# A minibinder on the surface of an acylphosphatase

The binder covers a patch made mainly of a helix face and neighboring loops on an acylphosphatase from unclassified Rickettsiales. The helix presents a tryptophan, an asparagine and lysines, while one loop carries a pair of phenylalanines.

Target sequence: MIRKRRNLKCTIFGKVQGVGFRAWVRKNAIKKNIYGWVMNNENGTVELEANGNDYELEGFLDDLKKGSFFSTVKKVEYKYIKFRKLDNFKIVTN

Starting minibinder, 90 residues: SLPTREEVIADVVAALGNGAPATPEGLMVLMMRELARIEGEEGERATDAELKAMVRLYLEVYAEKTGRKVTEQQLEDAVDMQAPVVRAQQ

Here is the predicted structure of the unmutated complex.
């Protein structure tokens, strides 16, 4: 059975900037075969888009809710969006 | 040789008591100094295992003294991410 890949858009709230969070997100995305990108927003949140199958994305969401060692994740808002191919997971800077 | 837990506690508590920020950078400075001490005493580079054990101990003590509750996975990820940075700053 071929697993369909989907796209997820997330906004992450908490102490998530200046604490190595984006690098941790990238590391975990690569481990789970997730493609996409992560960036800091000006309002202090972190935004990402992730492409993976249902199992990969579910595990990735669970990781995001826990956060990294130095971060504090208060909320993860997410929605499934229109499929599109994404590159190897990368950190986007403004 | 690796530091004892008591030595790491002393380092971390002193850093926190001096108003050092509860940030990765402050903890990085402590670990860089400790790696330099280990390598100076041994006369050779620390192995990856020695480096990771030292980094893990600092992170564990830091989490304990700052009241952070962390999972084993969060700790392992942090060790994997911090150890190469600590070595690269040498």
């Amino acid at each position: 059975m071929i697993r369909k890949r989907r796209n997820l858009k997330c906004t992450i709230f908490g102490k998530v900037q200046g604490v190595g969070f984006r690098a941790w997100v990238r590391k975990n995305a690569i481990k789970k075969n997730i493609y996409g990108w992560v960036m800091n927003n000006e309002n202090g949140t972190v935004e990402l888009e992730a492409n993976g199958n249902d199992y990969e994305l579910e595990g990735f969401l669970d990781d995001l809710k826990k956060g990294s060692f130095f971060s504090t994740v208060k909320k993860v808002e997410y929605k499934y969006i229109k499929f599109r191919k994404l590159d190897n997971f990368k950190i986007v800077t403004n | 040789s690796l530091p004892t837990r008591e030595e790491v506690i002393a380092d971390v508590v002193a850093a926190l008591g001096n108003g050092a920020p509860a940030t990765p950078e402050g903890l990085m400075v402590l670990m860089m100094r400790e790696l330099a001490r280990i390598e100076g005493e041994e006369g050779e580079r620390a192995t990856d295992a020695e480096l990771k054990a030292m980094v893990r101990l600092y992170l564990e003590v830091y989490a304990e003294k700052t009241g952070r509750k962390v999972t084993e996975q969060q700790l392992e990820d942090a060790v994997d991410m911090q150890a190469p940075v600590v070595r690269a700053q040498q």

Every complex described here is a computed model, and the outcomes drawn from these models are predictions, not measurements. Each round makes substitutions in the binder, working from the best design so far and comparing the result with it.

## Around the target's phenylalanine loop

Round 1. Binder L59, in helix 3, rests against target F69 and F70. What follows from L to M at position 59?

Prediction: The variant ranks worse than the starting design. M59 still meets both rings, but binder L75 loses contact with F69, and binder R68 loses its hydrogen bond to the F70 backbone. The longer, unbranched side chain may unsettle its neighbors.

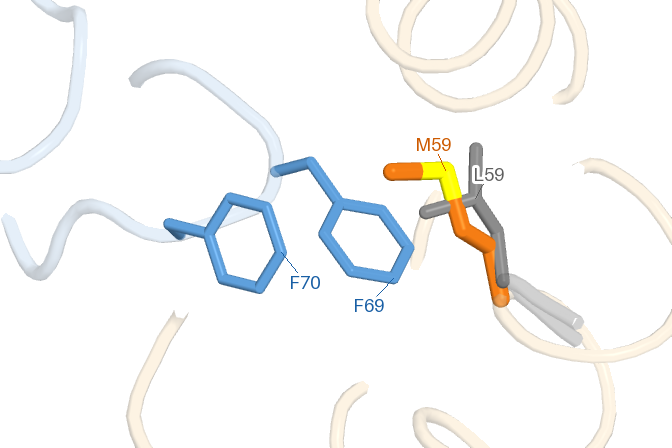
L to M at position 59 beside target F69 and F70, with the old side chain gray, the new one orange and target residues blue. Throughout, dashed lines are the polar contacts of just the one model drawn; the description keeps to bonds found in a majority of the models.

Round 2. Binder L27, in helix 2, touches target F70, while P84, in helix 4, has no lasting contact with the target. How does the design fare with L to M at position 27 and P to E at position 84?

Prediction: It scores above the start, and both substitutions carry forward. M27 stays against F70, and E84 makes no consistent contact. Binder P24 now reaches target V19, while binder D77 and D80 lose their salt bridges to target K27. Methionine may fit the loop better, or removing proline may steady helix 4, but the effects cannot be separated.

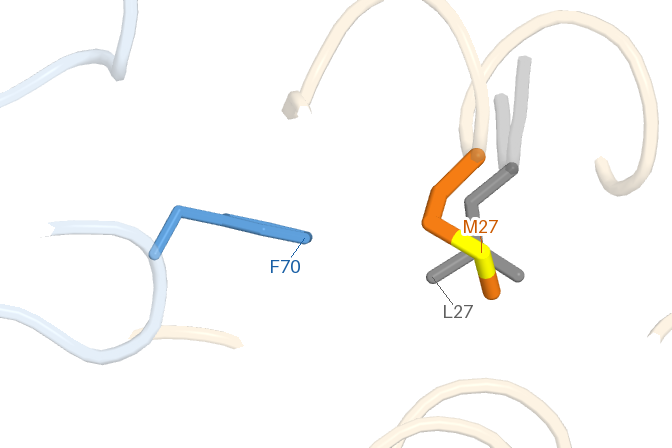
L to M at position 27, with target F70.

Round 3. In helix 4, binder L75 lies against target F69. What does L to K at position 75 do?

Prediction: This design ranks far worse than the best design so far, and its placement on the target is uncertain. A charged lysine is probably a poor replacement for leucine against a nonpolar ring.

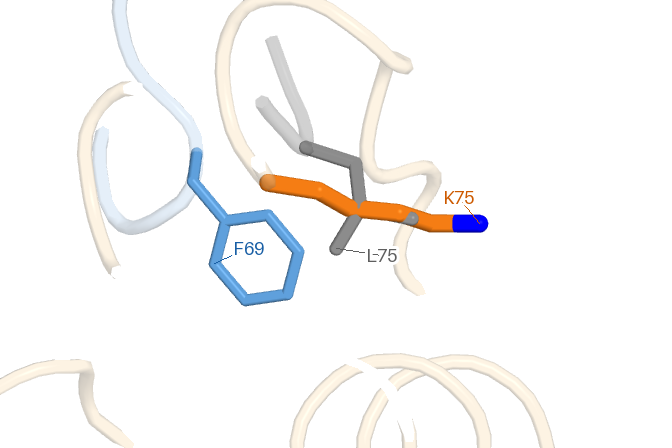
L to K at position 75 near target F69, overlaid on the earlier design's pose.

## The polar edge along binder helix 4

Round 4. Binder A63, in helix 3, contacts target F69. Binder D77, in helix 4, hydrogen-bonds to target W24 and forms a salt bridge with target K31. What comes of A to L at position 63 with D to K at position 77?

Prediction: The pair scores far below the best design so far, and no reliable bound arrangement emerges. Leucine may crowd F69, and lysine would bring positive charge toward the target's lysines. Either could contribute.

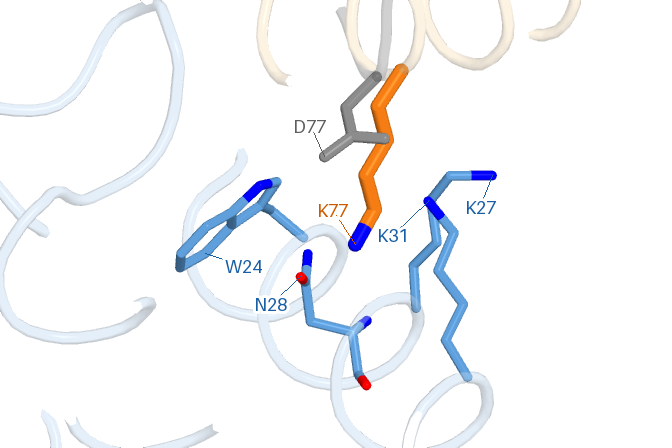
D to K at position 77, superimposed on the earlier design's pose, with target W24, K27, N28 and K31.

Round 5. Binder Q74, about a turn from D77, hydrogen-bonds to the backbone of target K66 and G67, while D77 engages target W24 and K31. What about Q to M at position 74 and D to T at position 77?

Prediction: The result ranks far worse, with no dependable model of the complex. Methionine lacks glutamine's amide, and threonine lacks aspartate's charge, so the loss of polar links is a plausible cause, although neither substitution is isolated.

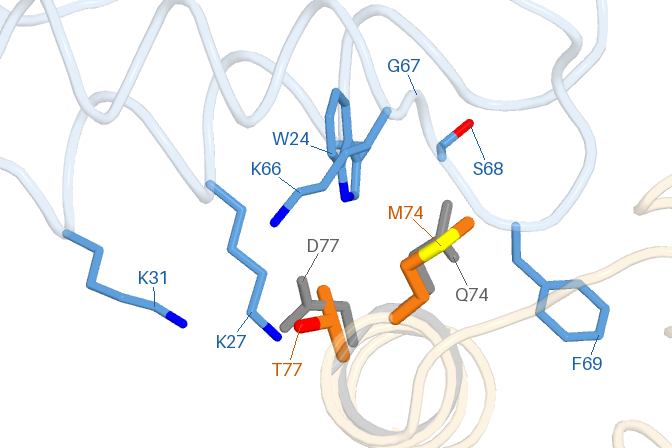
Q to M at position 74 and D to T at position 77, with target residues including W24, K31, K66 and G67.

Round 6. With binder D77 bonded to target W24 and K31, what is the effect of D to I at position 77 alone?

Prediction: It scores below the best design so far. I77 lies against target W24, K27 and K31, but the hydrogen bond and salt bridge are gone, and binder Q74 lets go of the target K66 backbone. Nonpolar contact apparently does not make up for these polar interactions.

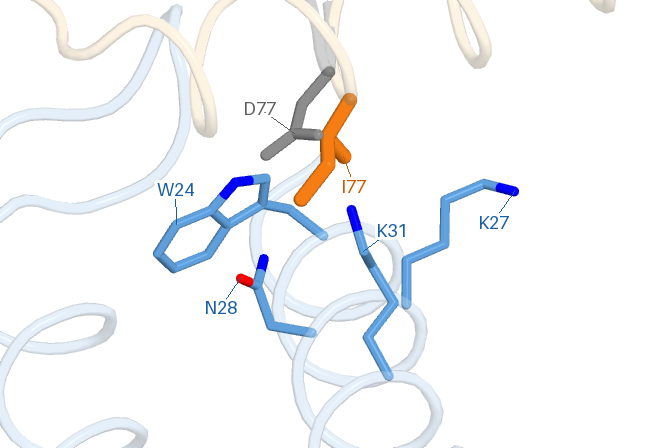
D to I at position 77 among target W24, K27, N28 and K31.

Round 7. Binder Q73, also in helix 4, only grazes target K31. How does Q to K at position 73 turn out?

Prediction: The variant ranks better and becomes the best design so far. K73 forms a salt bridge with target D63 and a hydrogen bond to target N28, and binder D77 also gains a hydrogen bond to N28. Lysine's length and positive charge likely let it reach an acidic partner that glutamine leaves unused.

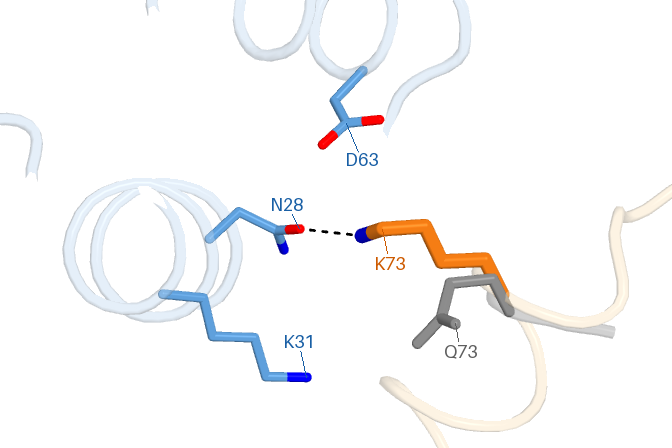
Q to K at position 73, with target N28, K31 and D63.

## Binder helices 3 and 4 against the aromatic residues

Round 8. Binder L59 touches target F69 and F70, and binder L75 also touches F69. What happens with L to V at position 59 and L to S at position 75?

Prediction: Together they score far below the best design so far, and the binder cannot be placed with confidence. Both side chains shrink and one turns polar, which probably leaves F69 poorly covered.

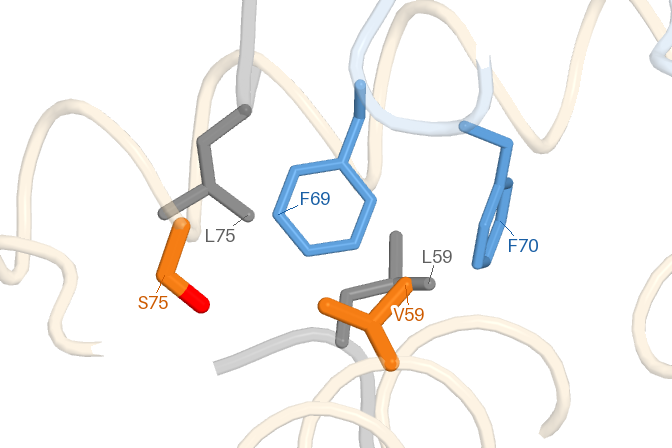
L to V at position 59 and L to S at position 75, around target F69 and F70.

Round 9. The methyl group of binder A63 sits against target F69. Where does A to K at position 63 leave the design?

Prediction: It ranks worse. K63 makes only glancing contact with F69, suggesting that a long, charged side chain cannot reproduce alanine's close fit.

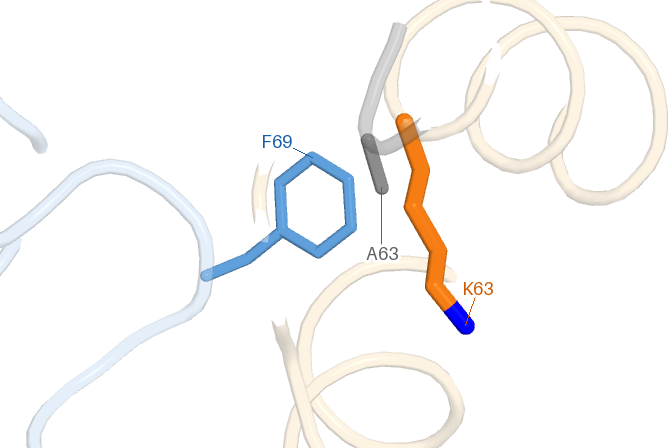
A to K at position 63, next to target F69.

Round 10. Binder L59 meets target F69 and F70, while binder K73 links target N28 and D63. What results from L to V at position 59 plus K to R at position 73?

Prediction: The combination ranks far worse and yields no trustworthy binding geometry. Valine appears in round 8 too, so a side chain too short for the rings is a possible cause. Neither round tests it alone, however, and arginine may also disturb the polar contacts.

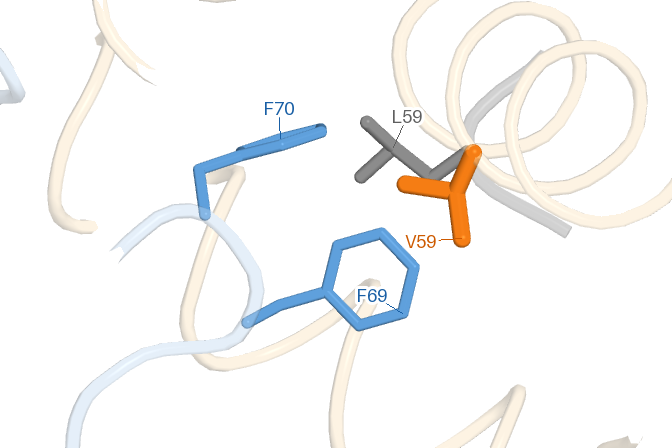
L to V at position 59, facing target F69 and F70.

Round 11. Binder Y62, in helix 3, leans on target F69 and F70, and binder K73 bonds to target N28 and D63. How do Y to P at position 62 and K to E at position 73 affect the design?

Prediction: It scores far below the best design so far, with the binder's position left unresolved. Proline removes an aromatic ring and tends to break helices, while glutamate would face the like charge of target D63. The share of each is unknown.

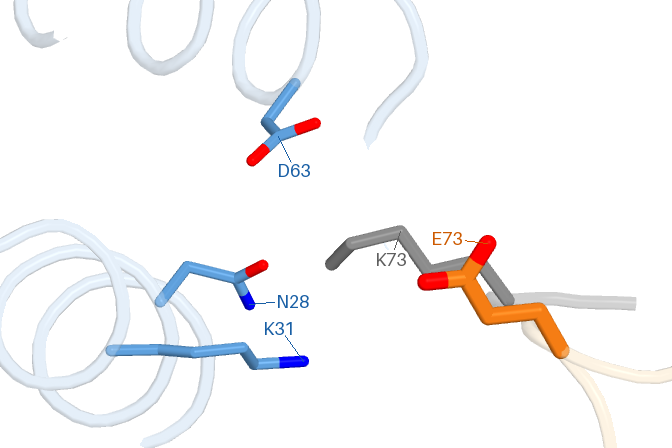
K to E at position 73, with target N28, K31 and D63.

Round 12. Binder M81, in helix 4, nestles against target A23, W24 and K27. What does M to E at position 81 bring?

Prediction: The variant ranks far worse. E81 merely brushes K27, and binder K73 loses its salt bridge to target D63. Despite the nearby lysine, this patch seems to need a nonpolar side chain more than a negative charge.

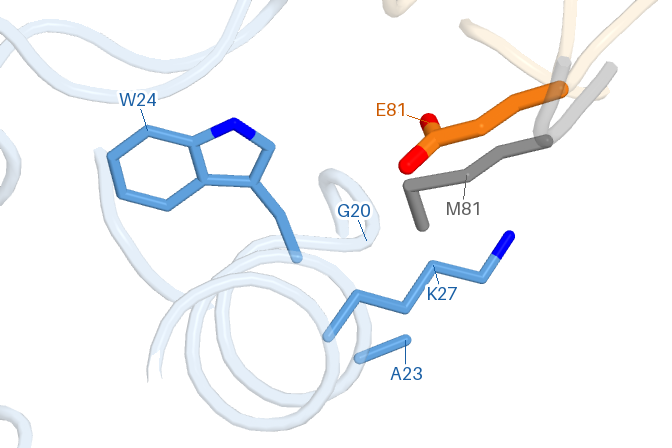
M to E at position 81, opposite target G20, A23, W24 and K27.

Round 13. Binder K73 reaches target N28 and D63, and binder A78, further along helix 4, touches target F69. What follows K to R at position 73 with A to L at position 78?

Prediction: The design scores far below the best design so far and has no convincing placement on the target. Leucine may be too bulky beside F69. Arginine is also present in round 10, though, so it cannot be ruled out.

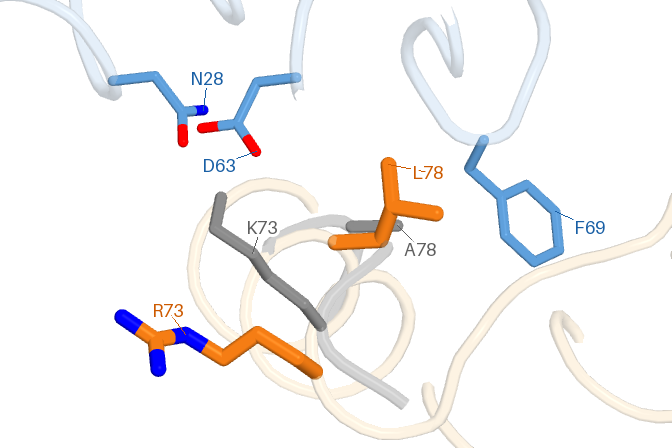
K to R at position 73 and A to L at position 78, laid over the earlier design's pose, with target N28, D63 and F69.

Round 14. Binder L59 lies against the rings of target F69 and F70. How does L to F at position 59 compare?

Prediction: It ranks worse. F59 touches the same rings, so the contacts do not explain the drop. Taken with methionine in round 1, the result suggests that leucine's shape matters as well as its nonpolar character.

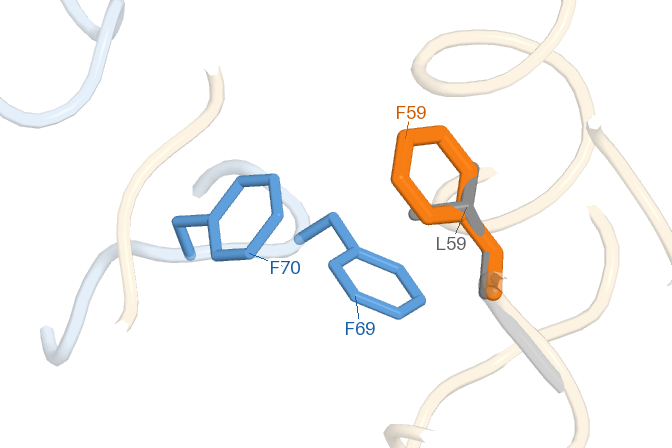
L to F at position 59, alongside target F69 and F70.

Round 15. Binder A63 adjoins target F69. What does A to L at position 63 do by itself?

Prediction: This substitution scores far below the best design so far, although L63 still contacts F69. It could therefore account for round 4 without any help from position 77. Space is probably tight here, and a branched leucine may find it harder to bend aside than the flexible lysine of round 9.

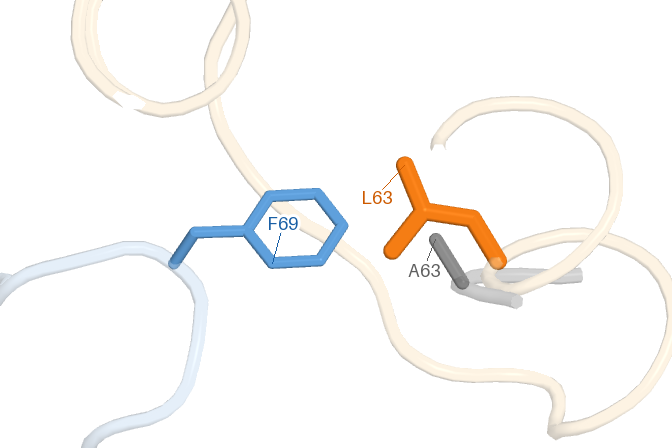
A to L at position 63, with target F69.

## The binder's loops and the interface rim

Round 16. Binder A22 skims target K15, V19 and F70 from a loop, and binder E44, in another loop, has no persistent target contact. What is the outcome of A to G at position 22 and E to R at position 44?

Prediction: The pair ranks better, and both substitutions are kept. G22 skims the same residues and R44 makes no lasting contact, so the interface offers no clear explanation. Glycine may ease the loop's conformation, or the charge reversal may help indirectly, but neither can be credited alone.

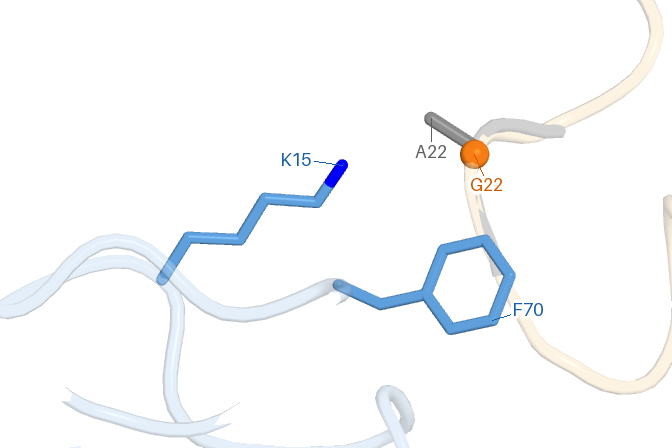
A to G at position 22, near target K15 and F70.

## The interface as a whole

The best design overall comes from round 16 and ranks far better than the start, with a confidently modeled interface. It carries M27 and E84 from round 2, K73 from round 7, and G22 and R44 from round 16.

Final sequence: SLPTREEVIADVVAALGNGAPGTPEGMMVLMMRELARIEGEEGRRATDAELKAMVRLYLEVYAEKTGRKVTEKQLEDAVDMQAEVVRAQQ

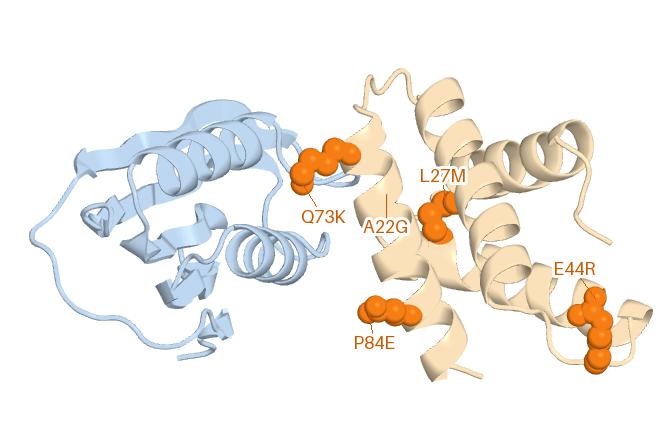
The whole final complex, with the target pale blue, the binder pale orange and side chains that differ from the start as orange spheres.

What does this target want from a binder?

The predictions favor a closely fitted, nonpolar cradle for target F69 and F70, built from binder P24, M27, L59, Y62, A63, V70, L75 and A78. Single substitutions support leucine over methionine or phenylalanine at position 59, a small side chain at 63, and leucine over lysine at 75. Y62 and A78 change only alongside other residues, so the case for them is less direct. Nearby, a nonpolar side chain such as binder M81 suits target A23, W24 and K27.

Around this center, the predictions favor matched polar groups: an aspartate at binder position 77 for target W24, N28 and K31, and a lysine at 73 for target N28 and D63. Binder R68 and Q74 hydrogen-bond to the target backbone in and beside the phenylalanine loop, although neither is tested alone.

The predictions disfavor added bulk at binder position 63, charged side chains against the nonpolar patches, and trading the polar bonds at position 77 for nonpolar contact.